# Side-chain replacements in a minibinder against a GIY-YIG domain protein

A surface that mixes charged and nonpolar side chains poses a chemical problem: a binder has to cover the nonpolar groups while compensating any charges that it removes from water. The site studied here, on a GIY-YIG catalytic domain-containing protein from Burkholderiales, was of this kind. A helix carried leucine, methionine and tryptophan among several glutamates, next to a strand and loop bearing both acidic and basic residues.

Target sequence: MTSSLPAHAALSPRRALVRQYKDSRPPAGVFALTNQTNGRVYVGGSLNLDGAMNRMRFELKMRSHRNKSLQQDWIAHGAEAFSFAVLDHIKERDDPLFDYAAELDSMLQLWREETPCHGDSGYNGDRP

Starting 68-residue minibinder: NFMSLFEQIKEIIEKLISIAKKYKKSKKEKEEIGKIVRKLMAPIQDVPDAKERQELRGLMFILKKLIS

Computed backbone of the complex, before any changes:
């Protein structure tokens, strides 16, 4: 194979996994945004983690984010007080009809309990 | 004689729930149970059946509430 690997290359000496990486879905999963100053956390999920975190960062920068308490702390402590981290990824499945959205919802519910993010602990509102 | 991954994970969680309900736990003991919960989150994805995964996450949610 050349230095420019084809996107849908057949099984050269490589595993089928290498071909799957080139065709794989965007990373999906659960992330946290942590206020390092006070330890408060927002826990969210997306089928496109990078897009969701970038959108949130942009909204907070432009003072247009819907989460009022998070927006207020972002303004008060500054962007450098906050860090994004991926908490978990959804495992890729070979089934093209696999319901990634349902899997995400199930994972997100548990991660919001594992990572305290309600009330005084964070930005996810009142405990459900 | 071999238990499925679902059954293995379920047994662990149910034992921890029983322990958490029956005995008061110190902060250190709650932290140790919490470490087990975190370690079990990834293996749940290896359970093939979606309803079984959802059941295991529900049980883990209950356990986490008990040790909060």
């Amino acid at each position: 194979m050349t230095s420019s690997l084809p996107a849908h290359a057949a099984l050269s000496p490589r595993r089928a996994l290498v071909r799957q990486y080139k065709d794989s879905r965007p990373p999906a999963g659960v992330f946290a945004l942590t206020n390092q100053t006070n330890g408060r956390v927002y826990v969210g999920g997306s089928l496109n983690l990078d897009g969701a975190m970038n959108r949130m960062r942009f909204e907070l920068k432009m003072r247009s984010h819907r989460n009022k308490s998070l927006q207020q702390d972002w303004i008060a402590h500054g962007a450098e007080a906050f860090s994004f981290a991926v908490l978990d990824h959804i495992k890729e499945r070979d089934d093209p009809l696999f319901d990634y959205a349902a899997e995400l919802d199930s994972m997100l519910q548990l991660w919001r309990e594992e990572t305290p993010c309600h009330g005084d602990s964070g930005y996810n509102g009142d405990r459900p | 004689n071999f238990m499925s991954l679902f059954e293995q994970i379920k047994e662990i969680i149910e034992k921890l729930i029983s322990i958490a309900k029956k005995y008061k736990k110190s902060k250190k003991e709650k932290e140790e149970i919490g470490k087990i919960v975190r370690k079990l989150m990834a293996p749940i994805q290896d359970v093939p059946d979606a309803k079984e995964r959802q059941e295991l996450r529900g049980l883990m949610f209950i356990l986490k509430k008990l040790i909060s």

All structures and outcomes below were computed, so each verdict reflects a predicted interface and not a measured affinity. Each variant was compared with the parent, meaning the best design up to that point.

## Variant 1: K65Y

K65, in binder helix 3, formed a salt bridge with target E113 and lay near the like charge of target R127. K65Y likely made a poorer binder than the parent. The variant could not be placed reliably on the target. Losing the salt bridge may have cost more than was gained by easing repulsion from R127.

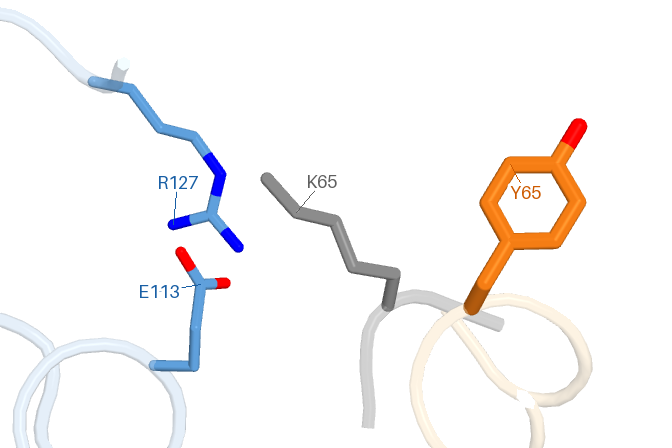
K65Y near target E113 and R127, with the old side chain in gray, the new one in orange and target residues in blue. These views use one predicted model apiece and draw its polar contacts as dashes; the discussion ignores those that don't recur across predictions.

## Variant 2: G34R

G34, in binder helix 2, made only glancing contact with target E114. In the model, G34R appeared to leave the binder worse at binding the target. No dependable binding geometry emerged, and the marginal contact of the glycine did not explain the result.

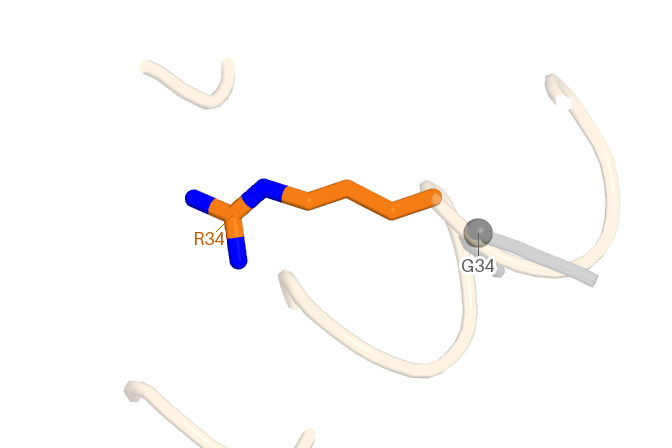
G34R, with no target residue close enough to be drawn.

## Variant 3: Q45W+F61K

Q45, in binder helix 2, hydrogen-bonded to the backbone of target H89 and K91, lay against K91 and M107, and bonded to R93 through its own backbone. F61, in helix 3, rested on target E113. After Q45W+F61K, the binder was predicted to bind more loosely. Its position was uncertain. Either the bulky indole or the loss of the phenyl ring could have been responsible.

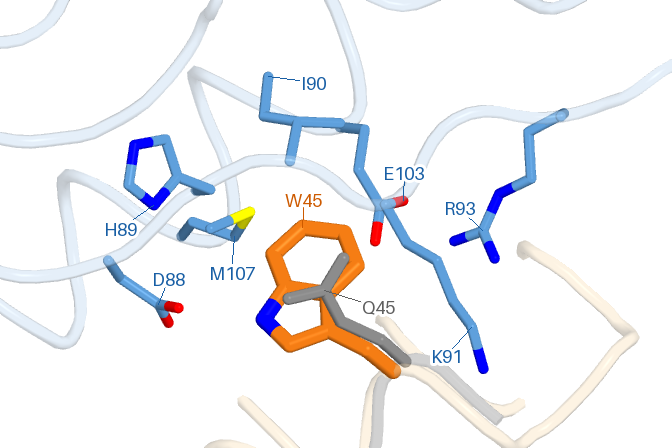
Q45W, laid onto the parent's pose, among target D88, H89, K91, R93 and M107.

## Variant 4: D46S

D46, in binder helix 2, formed a salt bridge with K91 in a target loop. D46S gave what was expected to be a poorer binder than the parent. No reliable complex was obtained. Serine is short and neutral, so the missing charge pair was a plausible cause.

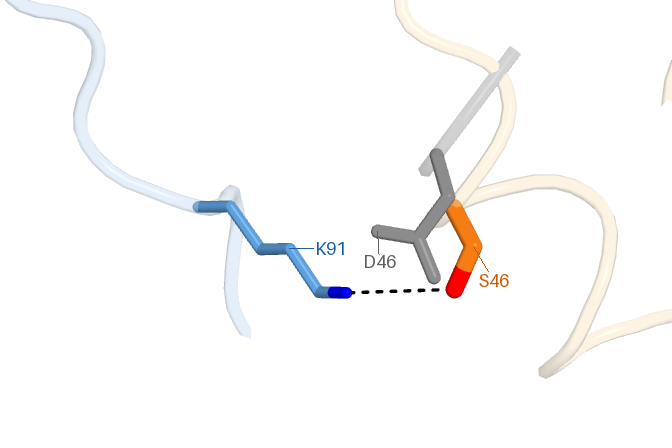
D46S beside target K91.

## Variant 5: G34A+Q45M

Binder G34 grazed target E114, while Q45 hydrogen-bonded to the target backbone at H89 and K91. As modelled, G34A+Q45M appeared to weaken binding. The new contacts could not be established. Methionine cannot reproduce the hydrogen bonds of a glutamine amide, which may have mattered, although its effect was not separated from that of the alanine.

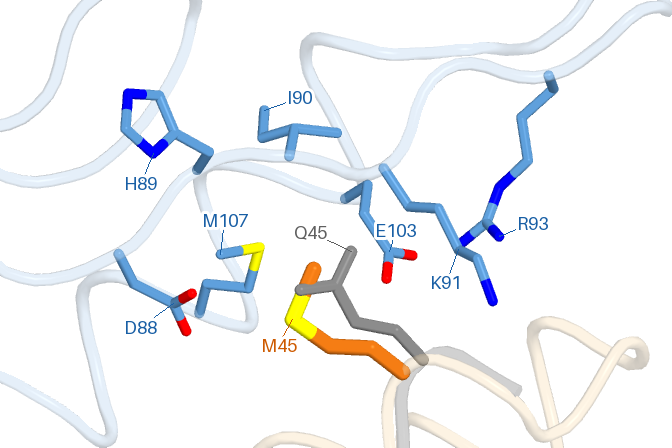
Q45M, laid onto the parent's pose, among target H89, K91, R93 and M107.

## Variant 6: M60F+K65Y

In binder helix 3, M60 made nonpolar contact with target L110, and K65 paired with target E113. After M60F+K65Y, looser binding was predicted. The model found no convincing arrangement of the two proteins. Because K65Y had been unfavorable alone, the result said little about phenylalanine at position 60.

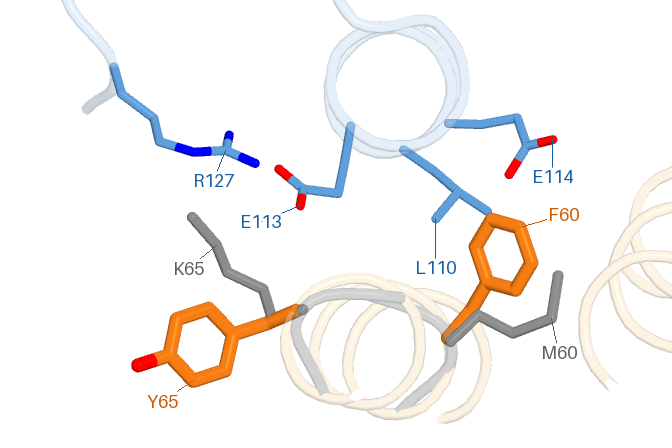
M60F+K65Y, laid onto the parent's pose, near target L110, E113, E114 and R127.

## Variant 7: M41Y

M41, in binder helix 2, nestled against target L110, W111 and E114. With M41Y, the design was predicted to be a poorer binder than the parent. Its placement was unresolved. A flexible methionine can adapt to a nonpolar patch, whereas a rigid ring with a polar hydroxyl may have fitted this one badly.

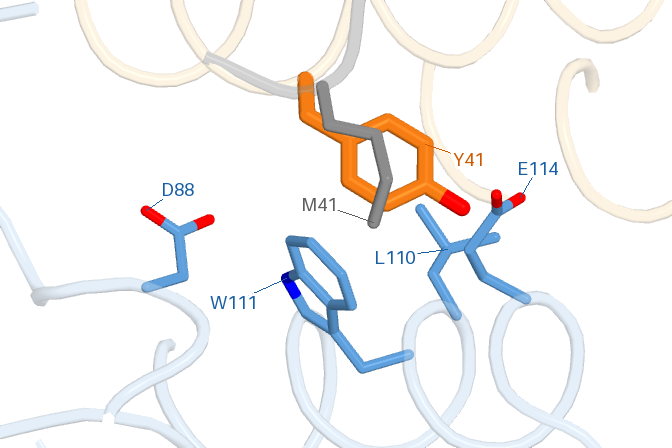
M41Y among target D88, L110, W111 and E114.

## Variant 8: R57H

R57, in binder helix 3, formed a salt bridge with target E103, hydrogen-bonded to S106 and stretched along S106, M107 and L110. In the model, R57H appeared to leave the binder less able to bind. No trustworthy structure of the complex resulted. Histidine, shorter and mostly neutral, probably could not supply the same combination of reach and charge.

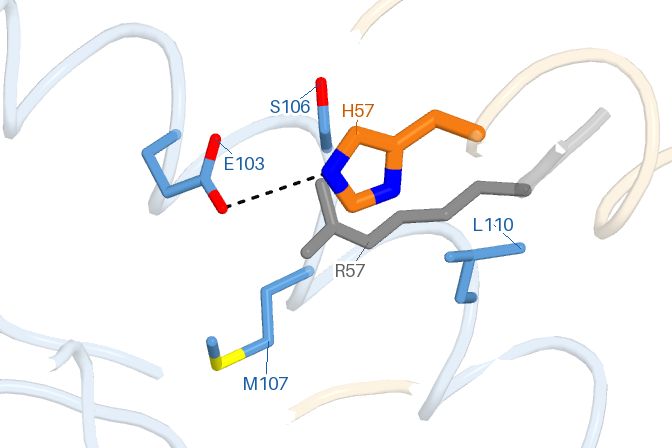
R57H facing target E103, S106, M107 and L110.

## Variant 9: Q45T+F61D

Binder Q45 reached the backbone of target H89 and K91, and binder F61 leaned on target E113. After Q45T+F61D, the binder was expected to bind more loosely. Its orientation remained undetermined. Threonine may have been too short to reach the backbone, and aspartate may have been repelled by E113, but neither effect was isolated.

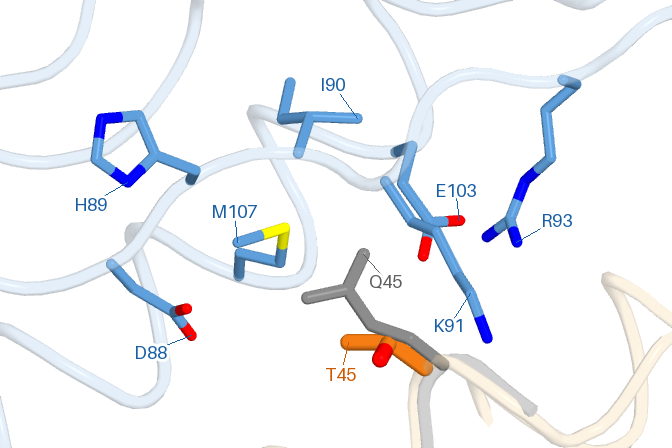
Q45T, laid onto the parent's pose, among target H89, K91, R93 and M107.

## Variant 10: K64H

K64, in binder helix 3, lay across target E113 and E114 and formed a salt bridge with the latter. K64H yielded a poorer predicted binder, and the starting design remained the parent. The variant had no well-defined placement. A polar imidazole ring may have suited this spot poorly, but there were no contacts to confirm it.

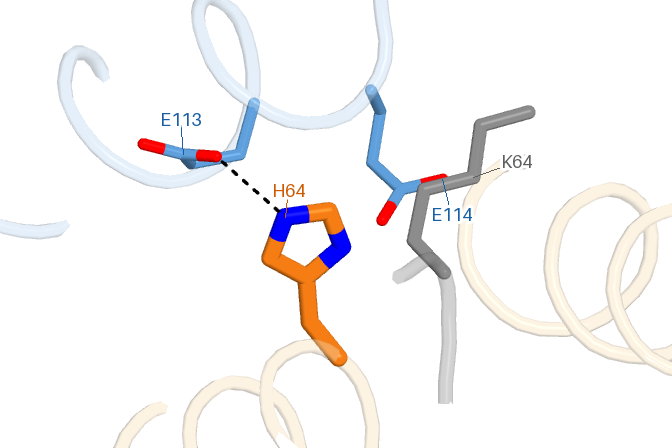
K64H beside target E113 and E114.

## Variant 11: K64L

The same binder lysine, touching target E113 and paired with E114, was replaced by leucine. In the model, K64L appeared to leave the binder far better at binding the target, and this variant became the parent.

L64 kept contact with both glutamates and also reached target L110, while binder R57 lost its contact with target M107. The salt bridge at position 64 was thus dispensable. Leucine probably extended the nonpolar cover around L110 and avoided the cost of partly burying a flexible, charged side chain.

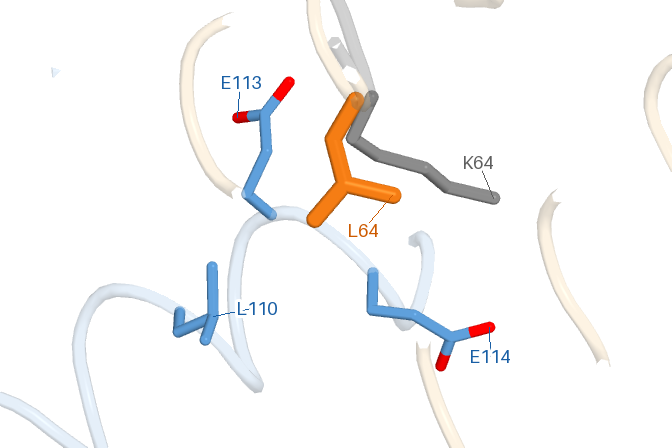
K64L with target L110, E113 and E114.

## Variant 12: Q45E+D46E

In the new parent, binder Q45 hydrogen-bonded to the backbone of target H89 and K91 and touched I90, K91 and M107. Binder D46 paired with K91. After Q45E+D46E, much looser binding was predicted. The binder adopted a different pose in which neither glutamate held a consistent target contact. Loss of the amide donor, added negative charge near target D88 or the longer acid at position 46 could each have contributed.

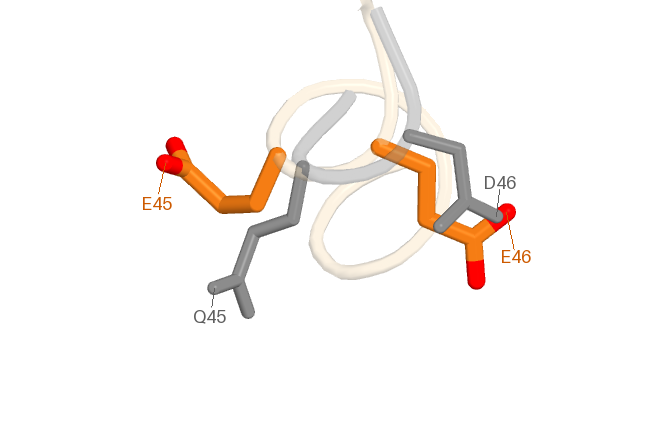
Q45E+D46E, with the parent laid onto the new pose and no target residue close enough to be drawn.

## Variant 13: R53H+K65N

R53, in binder helix 3, paired with target E103 and touched F98, while binder K65 paired with target E113. They also lay near the like charges of target R93 and R127, respectively. R53H+K65N was predicted to make a far poorer binder than the parent. No credible docking arrangement emerged. Removing salt bridges toward both ends of helix 3 may have unmoored it, though the share of each replacement was unknown.

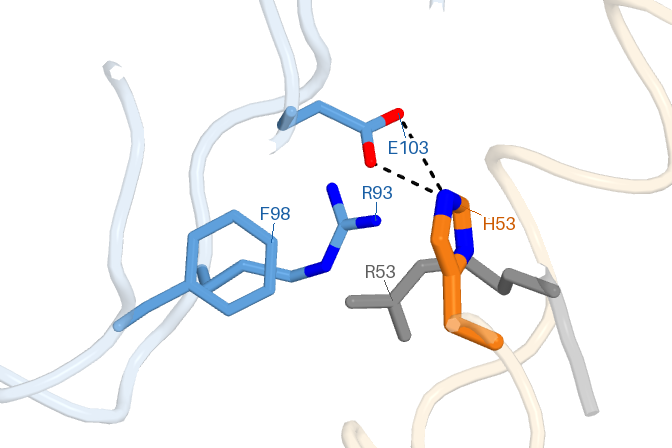
R53H near target R93, F98 and E103.

## Variant 14: M60Y

Binder M60 sat against target L110. As modelled, M60Y appeared to leave the binder far worse at binding. The pose shifted, and Y60 had no persistent target contact. Binder Q54 now met target S106 and L110, while binder R38 lost its contacts with W111 and E114, including the salt bridge. The large, polar-tipped ring probably could not occupy the space that methionine had filled.

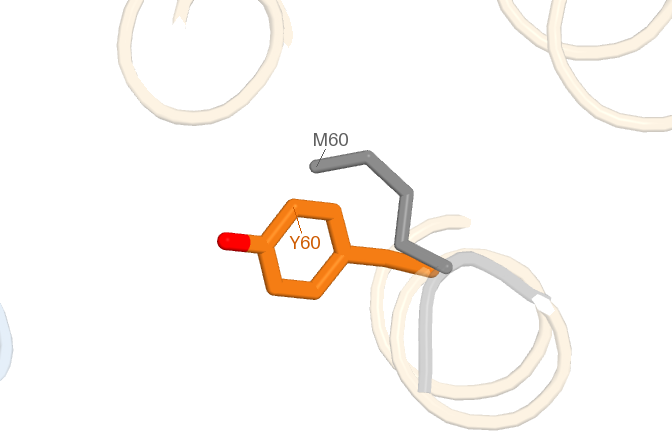
M60Y, with the parent laid onto the new pose and no target residue close enough to be drawn.

## Variant 15: R38M

R38, in binder helix 2, lay against target W111 and E114 and formed a salt bridge with E114. After R38M, the binder was expected to bind much more loosely. M38 touched the same residues but lacked the charge pair. Binder M41 also lost contact with E114, and L64 with L110. Packing alone therefore seemed insufficient here, and the salt bridge may have helped to seat the surrounding side chains.

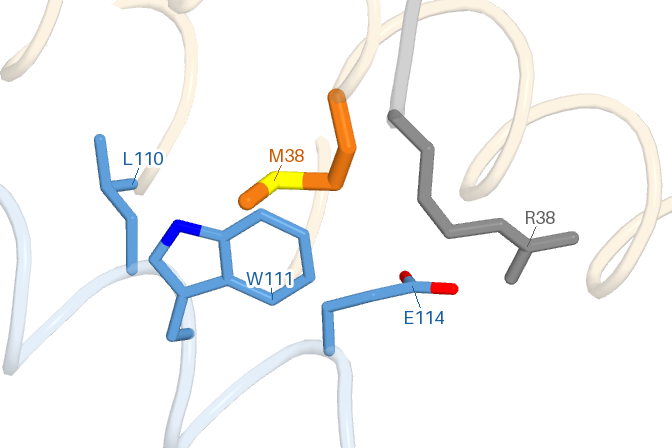
R38M near target L110, W111 and E114.

## Variant 16: G34R

In the parent carrying K64L, binder G34 still only skimmed target E114. G34R gave a better predicted binder and was carried forward.

R34 likewise made little contact with E114, although binder R57 regained its contact with target M107. Direct contacts did not explain the gain. Longer-range attraction to the acidic target helix, or the greater helix propensity of arginine, might have helped. The same replacement had been unfavorable in the starting design, so any such benefit apparently depended on the rest of the interface.

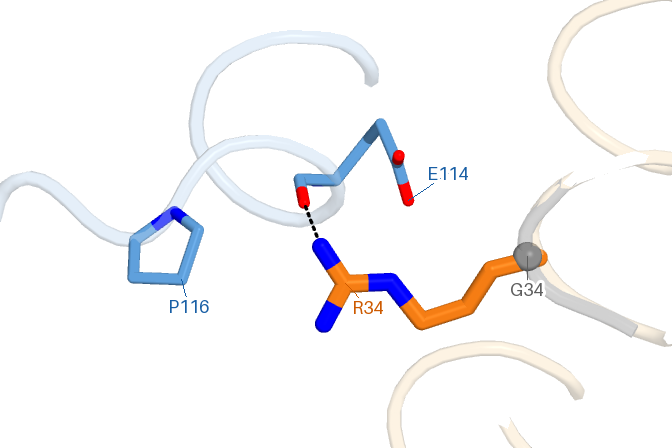
G34R near target E114 and P116.

## Variant 17: R57Y+S68A

Binder R57 paired with target E103, hydrogen-bonded to S106 and touched M107 and L110. S68, at the binder's C terminus, only brushed target E113 and R127. In the model, R57Y+S68A appeared to worsen binding.

Y57 kept the packing and hydrogen-bonded to E103, but the salt bridge and the bond to S106 were gone. A68 remained peripheral, and target E114 gained contact with binder R34 while losing M41. The lost charge was a plausible cause, although this pair did not isolate it.

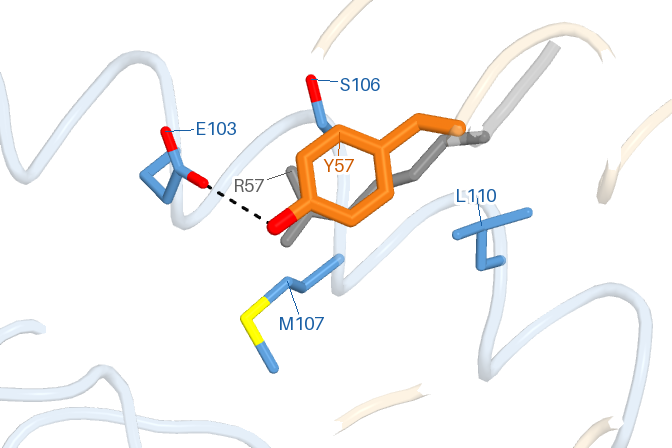
R57Y among target E103, S106, M107 and L110.

## Variant 18: Q45H+M60L

Binder Q45 hydrogen-bonded to target R93 and the backbone of H89 and K91, and touched I90, K91 and M107. Binder M60 contacted target L110. After Q45H+M60L, the binder was predicted to bind more tightly, and both replacements entered the parent.

H45 gained a hydrogen bond and packing with target D88. It kept M107, the bond to the H89 backbone and its own backbone bond to R93, but let go of I90 and K91. L60 stayed on L110. Elsewhere, binder F61 reached target Q109, and binder R53 lost target F98. The new bond to D88 or a snug fit of leucine could have helped, and neither could be credited alone.

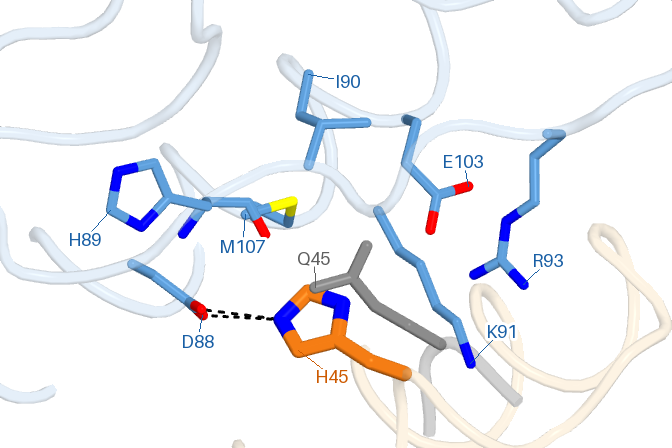
Q45H among target D88, H89, K91, R93 and M107.

## Variant 19: R57Y

Binder R57, still paired with target E103 and in contact with S106, M107 and L110, was replaced on its own. R57Y was predicted to make a far poorer binder than the parent and was not retained.

Y57 hydrogen-bonded to E103 and touched S106 and L110, but not M107. Binder H45 lost its bond to the target H89 backbone, and binder R53 its packing against E103. New hydrogen bonds from binder R34 to the E114 backbone and from Q54 to S106 apparently did not compensate. Together with R57H, this suggested a need for a long, positive side chain.

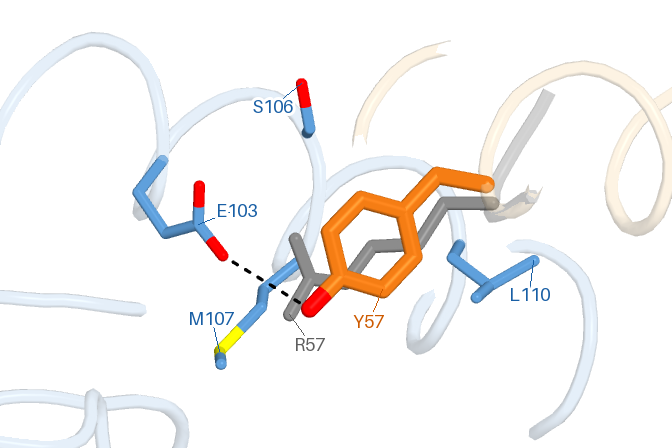
R57Y facing target E103, S106, M107 and L110.

## G34R+Q45H+M60L+K64L

Variant 18, carrying these four replacements, was the best design overall. It was predicted to bind far better than the starting design, and its interface was modelled with confidence.

Final sequence: NFMSLFEQIKEIIEKLISIAKKYKKSKKEKEEIRKIVRKLMAPIHDVPDAKERQELRGLLFILLKLIS

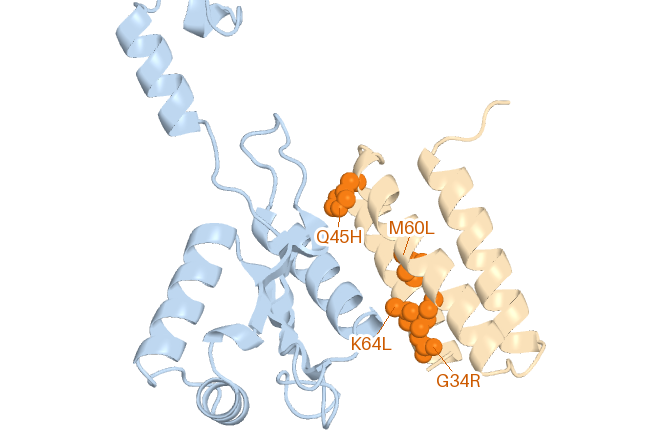
The final complex, with the target in pale blue, the binder in pale orange and the side chains of G34R+Q45H+M60L+K64L as orange spheres.

The predictions favored a nonpolar center flanked by complementary charges. Binder M41, L60 and F61 gathered around target L110, with L64 alongside against E113 and E114. Leucine at position 64 gave the only large gain and outperformed both lysine and histidine. Tyrosine was disfavored at positions 41 and 60, where aliphatic side chains appeared to fit better.

Around this center, the favored design paired binder R38 with target E114, R53 and R57 with E103, K65 with E113, and D46 with K91. Single replacements argued against removing the charge at positions 38, 46, 57 and 65, whereas R53 and F61 were changed only in combinations. Arginine at position 34 helped only in the presence of L64.

At binder position 45, the predictions favored a hydrogen-bond donor able to fit against the target strand, namely histidine or glutamine, although every replacement there came with another. Overall, they favored compact aliphatic packing near target L110, and disfavored both crowding that patch with tyrosine and neutralizing the charge pairs that the final design retained.